# Side-chain changes in a nanobody against ferredoxin

The target is a bacterial ferredoxin.

Target sequence: MPSITFVHPDGRAQRIDGGDGESAMQAATRHDVNGILAECGGNAMCATCHVYVDEDWLARLPAMGDDEDALLDGAAAERRANSRLSCQIKLAADLDGLVLNLPDRQL

Starting nanobody, numbered sequentially rather than by an antibody scheme: QLQLVESGGGLVQAGGSLRLSCTASGSTMWMGWFRQGPGKEREFVAYILVLIGETYYADSVKGRFTISRDNAKNTLYLQMNSLKSEDTAVYYCAAIEMTEEIHLVWGKGTRVTVSS

Structure prediction before any mutation:
């Protein structure tokens, strides 16, 4: 099962196990990771699932689509070059060990 | 399929006000406004999280623009006050359509021209 490490704004690392095909946001919500707000009722995942991808992993992720790009401009925390929406990161064996940094706010 | 129809664009003098409307054909959890000025990339303006009512604004419009929604009518509003020439753009309504992936549905846009 692919593992994910969420790094909190205070530097604390939280390692969790995700499932193949599960989004990083879904895994975080199941493990009650603070700093990722799960929307209710499905996929209104807008800027509330914003994460900063660790630089060692950034090039490994699929290219950002136009819709994700547009939504990131509305993220509550500052958008950076390594910003992604965690709902758009689908876990798989080739992402085992993924490191995601949580922004200091989601609202 | 979810459809969005904007209205309310027009010509207005600097310092003036204008209200844009966007009616959605169905329910959505997220609605927002983007704009594209002449020769510029499309930029975010404001959005609302329909379920919790939280609003977010680009820094360039904060304090001047107000986003709101009439839930009964599935209608999104953008009240634009203290308009500046830099606000001249085509304003696009956007909403998330619920599918297996995140998908934005876009309106055709409404033009706002701010004359000095």
């Amino acid at each position: 099962m692919p593992s994910i490490t969420f790094v909190h704004p205070d530097g604390r690392a939280q390692r969790i196990d995700g499932g193949d095909g599960e989004s990083a946001m879904q895994a975080a919500t199941r493990h009650d990771v603070n700093g990722i707000l799960a929307e209710c009722g499905g996929n209104a995942m807008c800027a509330t699932c914003h994460v900063y991808v660790d630089e060692d992993w950034l090039a490994r992720l699929p290219a950002m689509g136009d819709d994700e790009d547009a939504l990131l401009d509305g993220a509550a925390a500052e958008r950076r070059a390594n910003s992604r929406l965690s709902c758009q990161i689908k876990l798989a064996a080739d992402l085992d060990g993924l490191v995601l940094n949580l922004p200091d706010r989601q609202l | 399929q979810l459809q969005l129809v904007e209205s309310g664009g027009g010509l207005v003098q600097a310092g003036g006000s204008l209200r844009l409307s966007c009616t959605a054909s169905g329910s959505t959890m997220w609605m927002g406004w983007f704009r594209q000025g002449p020769g510029k990339e499309r930029e975010f303006v404001a959005y609302i999280l329909v379920l919790i009512g939280e609003t977010y604004y680009a820094d360039s419009v904060k304090g001047r623009f107000t986003i709101s929604r009439d839930n009964a009518k599935n209608t999104l509003y953008l009240q634009m006050n203290s308009l500046k020439s830099e606000d001249t753009a085509v304003y696009y309504c956007a909403a998330i359509e619920m599918t297996e992936e995140i998908h934005l549905v876009w309106g055709k846009g409404t033009r706002v021209t701010v004359s000095s």

Every structure and binding outcome here is computed, and none has been measured.

## Trial 1: I102H

The change modeled here is I102H, and it appears to impair binding relative to the starting design, which serves as the reference. In the binder's CDR3, I102 rests against target L71 and Q88, whereas the histidine variant cannot be placed reliably. A polar ring is probably a poorer partner for the target's leucine than an aliphatic side chain, and I102 stays.

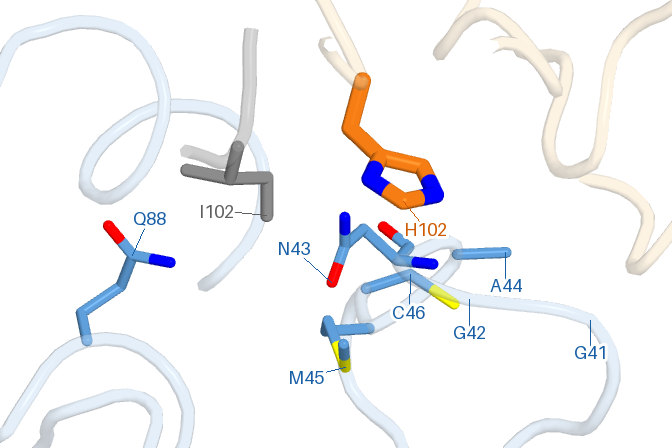
I102H overlaid on the reference pose near target M45, C46 and Q88, with the old side chain gray, the new one orange and target residues blue. Each close-up shows one of several predicted models, with close polar atoms joined by dashes; some don't hold up in repeat predictions, and the text doesn't count them.

## Trial 2: Y47L/I96M

For Y47L/I96M, the prediction is weakened binding, so neither change is kept. Binder Y47, at the start of CDR2, lies against target A47 and G74, while I96 in CDR3 meets target C46 and L71. Both replacements are hydrophobic, which suggests that shape matters too, but the variant's pose is uncertain and either could be responsible.

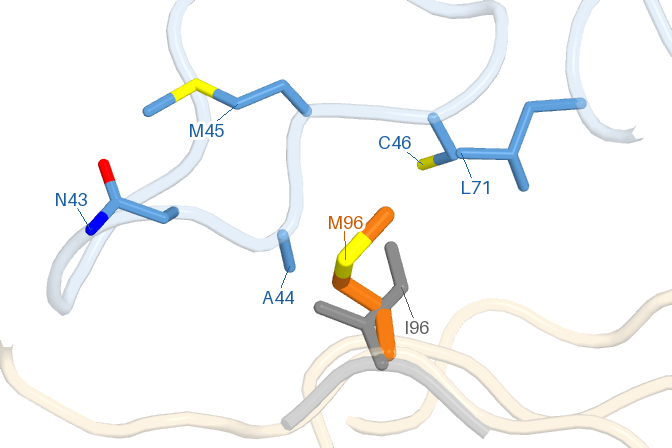
I96M overlaid on the reference pose, with target M45, C46 and L71.

## Trial 3: Y47N/L104D

Against the reference, Y47N/L104D is predicted to make a far poorer binder, and it is dropped. In CDR3, binder L104 nestles against target D67 and L71 and makes a backbone hydrogen bond to D67. Aspartate would bring a negative charge beside that acidic helix residue. Repulsion is plausible, but there is no dependable pose, and binder Y47 loses its ring at the same time.

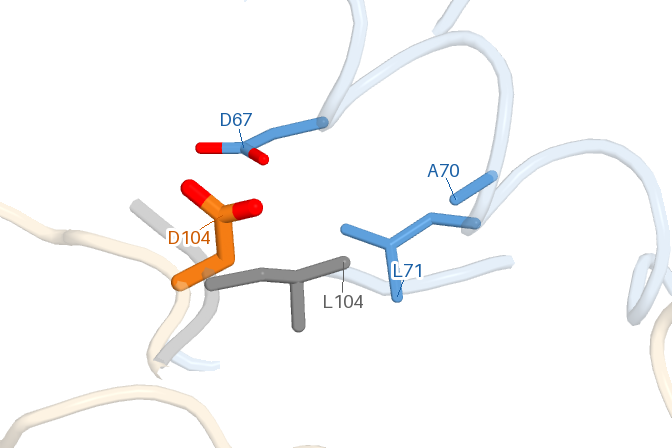
L104D overlaid on the reference pose, with target D67, A70 and L71.

## Trial 4: L104K

Predicted affinity after L104K stands far below that of the reference, so leucine stays. One might expect lysine to pair with target D67, yet no convincing complex emerges. Since this change comes alone, it implicates binder position 104 directly: nonpolar contact with target L71 seems to be worth more than a possible salt bridge.

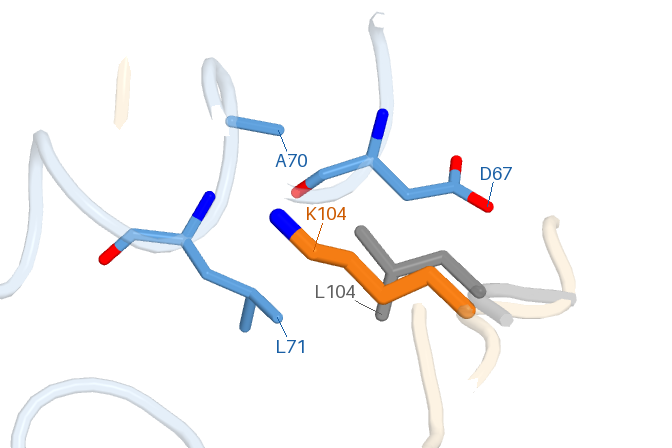
L104K overlaid on the reference pose, with target D67, A70 and L71.

## Trial 5: M29S/E100P

The expected effect of M29S/E100P is that binding gets neither appreciably stronger nor weaker, and the reference stands. In CDR1, binder M29 leans on target C40, whereas serine only grazes target A44 and M45. Binder E100 has no consistent partner, and proline just brushes target K90. Meanwhile binder W30 trades target C46 for A47, and binder W106 loses target A70. Neither replaced side chain looks essential.

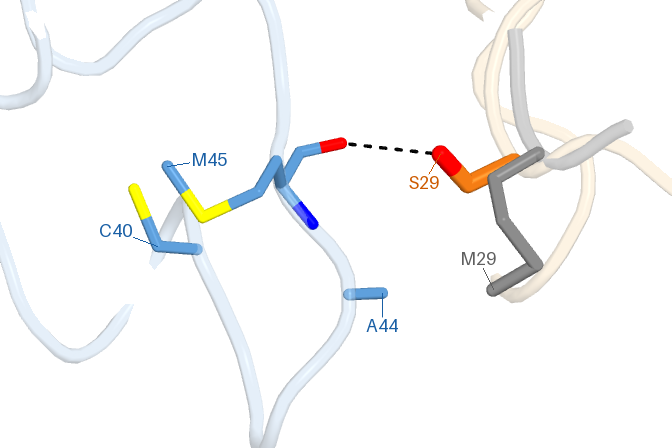
M29S with target C40, A44 and M45.

## Trial 6: W30M/L104F

Under W30M/L104F, modeled binding is worse, and the pair is set aside. Binder W30 in CDR1 covers target C46 and L71, sharing the latter with binder L104. Methionine gives up a broad ring surface and phenylalanine adds rigid bulk, so either might upset the fit around that target leucine. The variant's placement is too uncertain to say which.

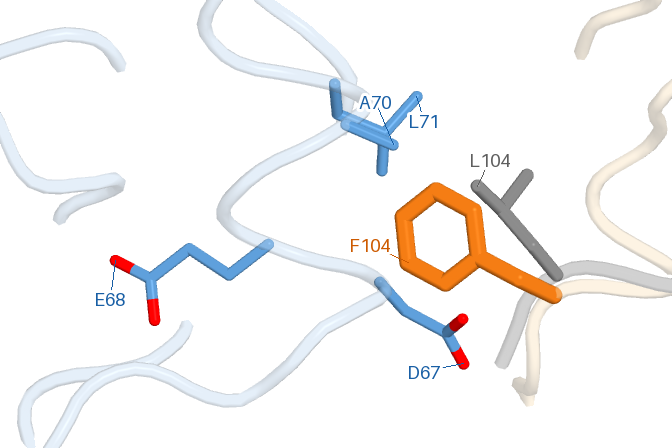
L104F overlaid on the reference pose, with target D67, E68, A70 and L71.

## Trial 7: Y56I/L104G

Here the model carries Y56I/L104G, which appears to impair binding and is not retained. Binder Y56, just past the CDR2 loop, touches target A76. Glycine at binder position 104 removes the side chain that meets target D67 and L71 and may loosen the hydrogen-bonded backbone. That is a reasonable suspect, though the pose is unresolved and the two changes are not separated.

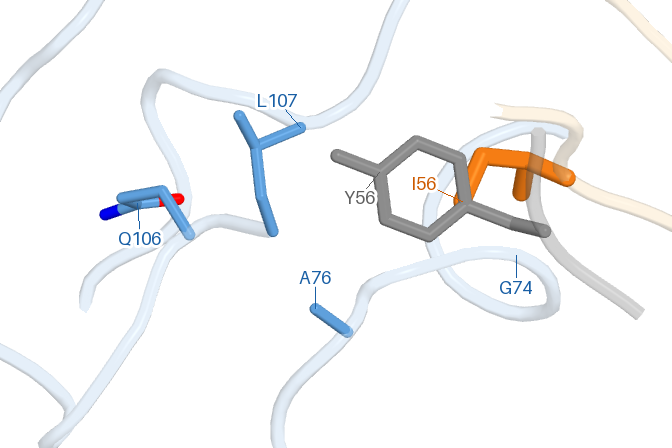
Y56I with target G74, A76, Q106 and L107.

## Trial 8: Y47F/L104K

For Y47F/L104K, the prediction is greatly weakened binding, and the reference is unchanged. Phenylalanine preserves the ring that lies over target A47 and G74, but lysine again puts a charge where leucine meets target L71, and no clear binding mode results. L104K alone suffices for a large predicted loss, so we learn little about the tyrosine hydroxyl.

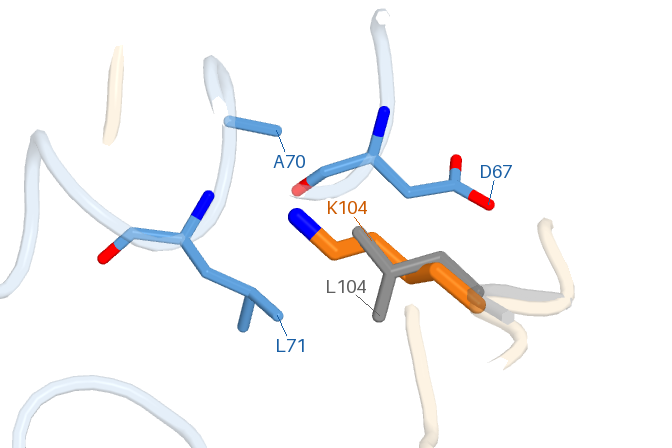
L104K overlaid on the reference pose beside target D67, A70 and L71.

## Trial 9: Y47N/L49W

Against the reference, Y47N/L49W is predicted to leave binding about the same, and it is not adopted. Binder N47 exchanges the tyrosine's contacts with target A47 and G74 for a hydrogen bond to the G74 backbone. In CDR2, binder L49 sits on target C46 and T48, while tryptophan reaches target M45 instead. Binder W30 also loses target C46, and binder I102 loses target Q88. Gains and losses may cancel, and in this setting position 47 can do without a ring.

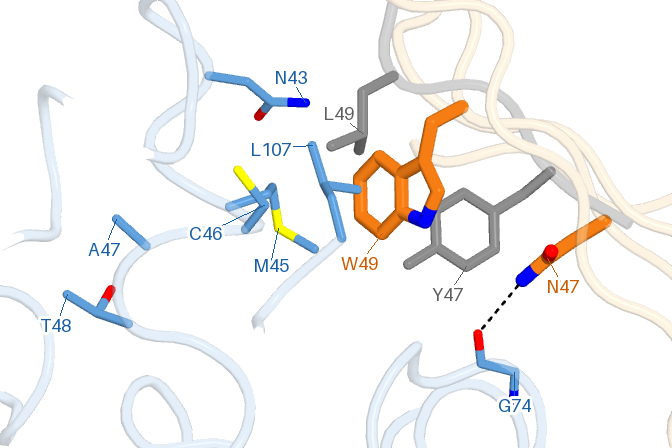
Y47N/L49W with target M45, C46, A47, T48 and G74.

## Trial 10: E100D/I102L

Computed affinity after E100D/I102L stands above that of the reference, and this variant takes its place. Binder D100 skims target M45, where glutamate has no lasting contact, and binder L102 keeps isoleucine's partners, target L71 and Q88. Leucine's different branching may fit them more comfortably, but the contacts hardly explain the gain and neither change is isolated.

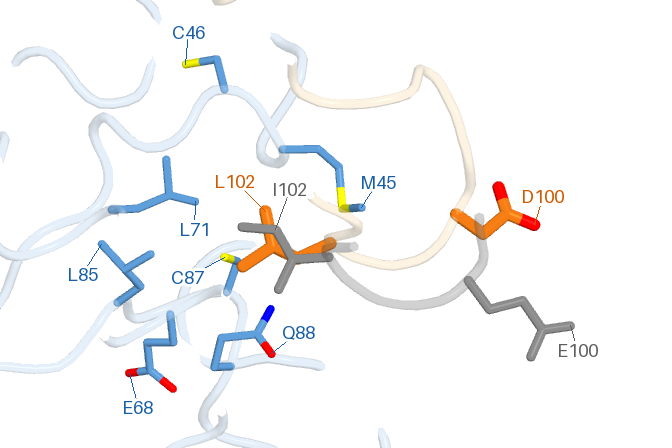
E100D/I102L with target M45, E68, L71 and Q88.

## Trial 11: L49Y/H103L

Modeled on the new reference, L49Y/H103L appears to impair binding severely and is discarded. In the reference, binder L49 contacts target T48, and binder H103 in CDR3 lightly touches target D67. The variant has no trustworthy pose to explain the loss. Bulk at position 49 is not an adequate account, since tryptophan is tolerated there alongside Y47N.

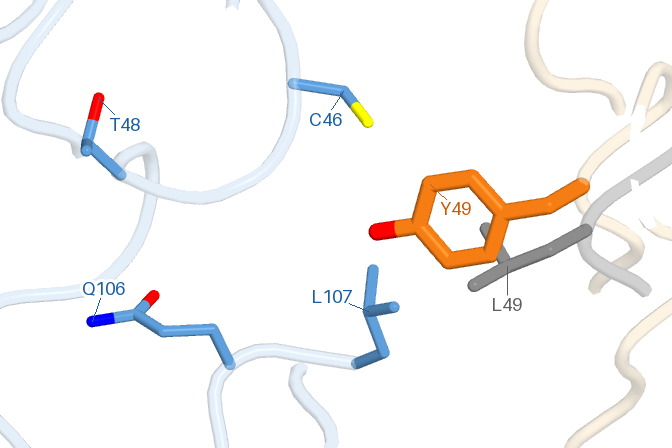
L49Y with target C46, T48, Q106 and L107.

## Trial 12: Y56K/M98Q

For Y56K/M98Q, the prediction is essentially unchanged binding, so the reference stays. Binder Y56 now lies along target G74, A75 and A76, and lysine follows the same stretch, moving a hydrogen bond from the backbone of A76 to that of A75. Its long aliphatic stem presumably stands in for the ring. In CDR3, M98Q gives up only a marginal contact with target N43.

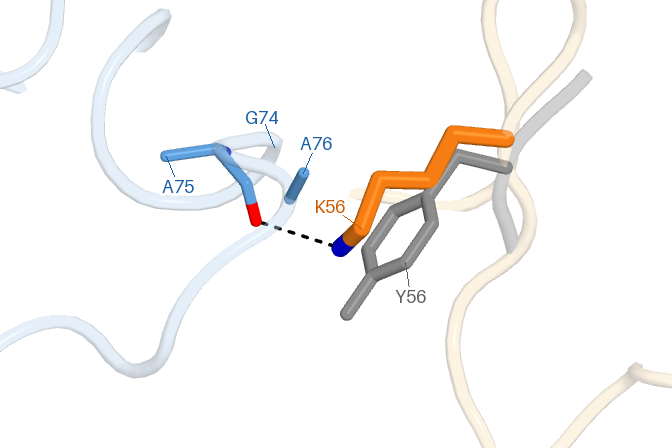
Y56K with target G74, A75 and A76.

## Trial 13: D100M/H103Y

The expected effect of D100M/H103Y is weaker binding, and neither change is carried forward. Binder D100 and H103 make only glancing contacts, with target M45 and D67 respectively, and the variant cannot be positioned with confidence. Such light contacts do not explain the loss, though an effect on the shape of CDR3 is possible.

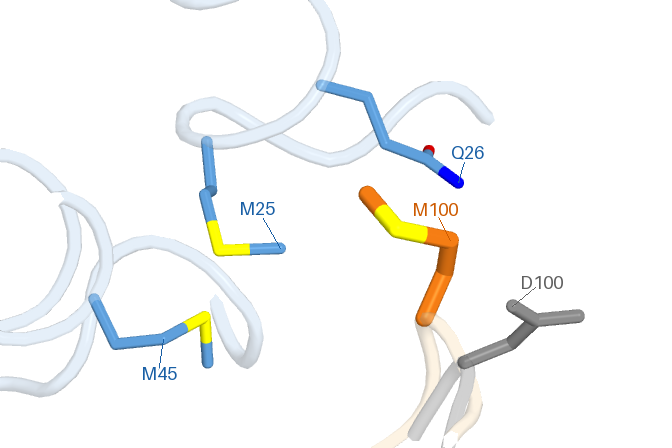
D100M with target M25, Q26 and M45.

## Trial 14: I96W/D100W

Under I96W/D100W, predicted binding is much worse, and the reference holds. Binder I96 abuts target L71, while binder D100 only just reaches target M45. An indole at the more closely engaged position 96 could crowd the interface, but with two tryptophans added and no settled pose, that remains an inference.

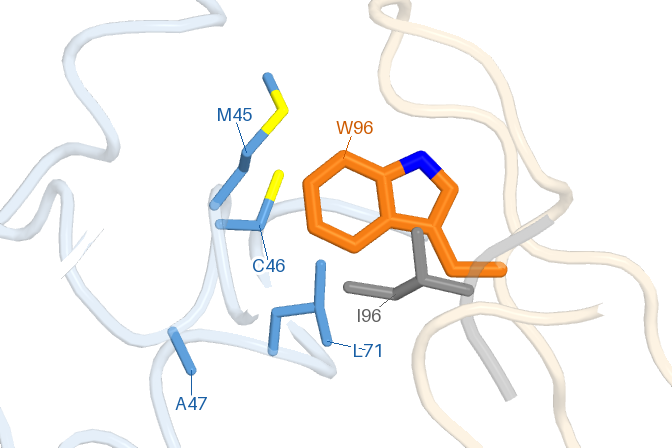
I96W with target M45, C46, A47 and L71.

## Trial 15: W30F/L102H

Against the reference, W30F/L102H is predicted to give a far poorer binder and is rejected. Binder W30 and L102 both press on target L71, and the latter also meets target Q88. The variant's geometry is uncertain, but the result agrees with trial 1 in disfavoring histidine at 102. The smaller ring at 30 may add to the cost.

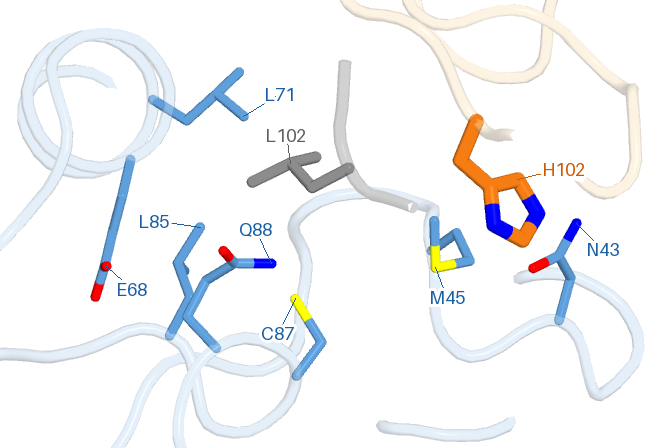
L102H overlaid on the reference pose, with target M45, E68, L71 and Q88.

## Trial 16: M29F/I96T

Predicted affinity after M29F/I96T stands above that of the reference, so both changes join it. At binder position 29, methionine's contact with target N43 gives way to phenylalanine against target M45. Binder T96 gives up isoleucine's contact with target L71 to lie against M45 too, hydrogen-bonding to its backbone. Threonine keeps a branched shape while offering a hydroxyl, which seems to suit this target loop. Together the changes apparently outweigh binder Y47's lost contact with target G74, though their shares are unknown.

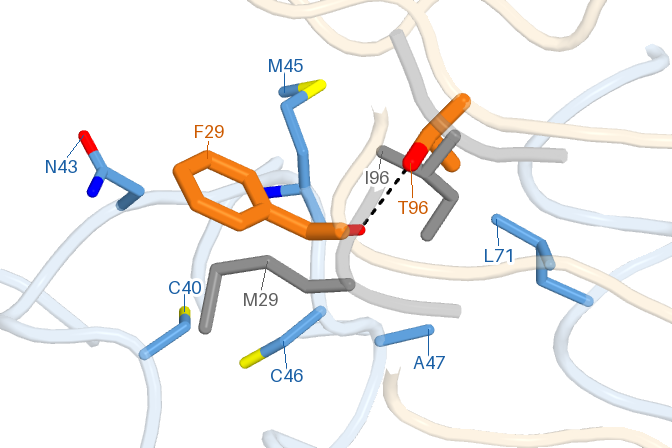
M29F/I96T with target C40, N43, M45 and L71.

## Trial 17: L104Y

The expected effect of L104Y is much weaker binding, so leucine remains. Binder L104 still fits against target D67 and L71 with its backbone hydrogen bond intact, whereas the tyrosine variant finds no well-defined placement. A long, rigid ring with a polar tip probably cannot sit against this helix as leucine does.

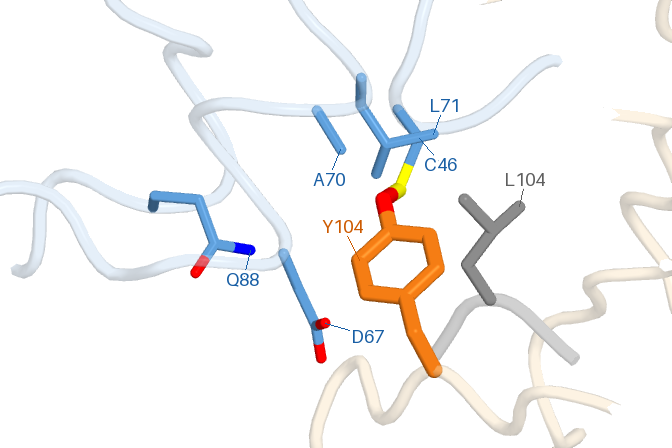
L104Y with target D67, A70, L71 and Q88.

## Trial 18: Y56V

Under Y56V, modeled binding is better, and the variant becomes the reference. Binder Y56 rests on target G74 and A76, while valine only brushes these and target L107. The added contacts come from neighbors: binder Y47 regains target G74, and binder L49 picks up target L107. A smaller side chain may let this face of the nanobody settle closer.

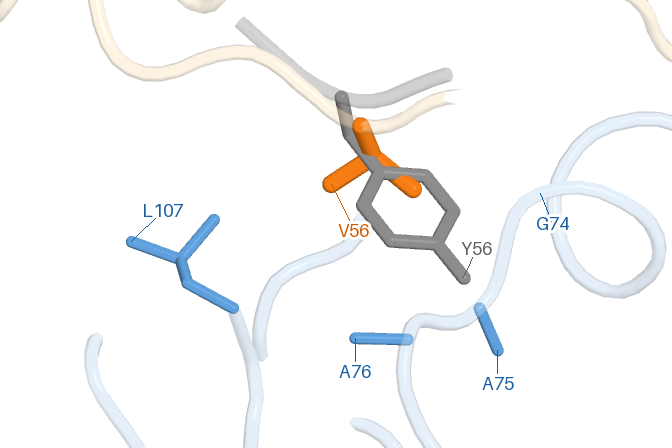
Y56V with target G74, A75, A76 and L107.

## The design carrying M29F/Y56V/I96T/E100D/I102L

The best design of the series combines these five changes. It is predicted to bind far better than the start, with moderate confidence in the modeled interface.

Final sequence: QLQLVESGGGLVQAGGSLRLSCTASGSTFWMGWFRQGPGKEREFVAYILVLIGETVYADSVKGRFTISRDNAKNTLYLQMNSLKSEDTAVYYCAATEMTDELHLVWGKGTRVTVSS

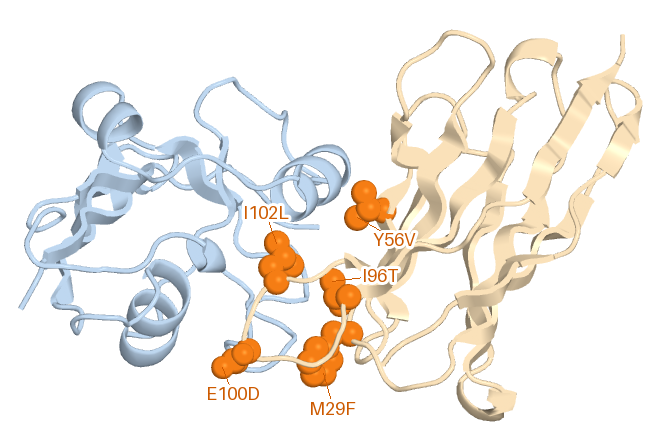
The whole final complex, with the target pale blue, the binder pale orange and side chains that differ from the start as orange spheres.

## What this target wants from a binder

The predictions favor nonpolar coverage of the target's helical surface around L71, supplied by binder W30, L102 and L104. Leucine is the preferred residue among those tried at 102, and especially at 104, where the backbone hydrogen bond to target D67 persists. Binder F34 and W106 cover target A70, and binder F44 covers target D73 and G74, although these aromatics are never varied.

On the target loop around M45, the predictions favor binder F29 and T96 together, pairing a ring with a small hydrogen-bonding side chain. Binder L49 spans target E39, C46, T48 and L107, while binder I52 meets target E39 and binder E54 meets target L107. Compact valine is favored over tyrosine at binder position 56, with binder Y47 lying on target G74.

The clearest things to avoid, according to the predictions, are lysine or tyrosine at binder position 104 and histidine at 102, each unfavorable alone. Aspartate, phenylalanine or glycine at 104, larger residues at 96, and replacements of binder W30 or H103 also accompany weaker predicted binding, but are seen only alongside a second change.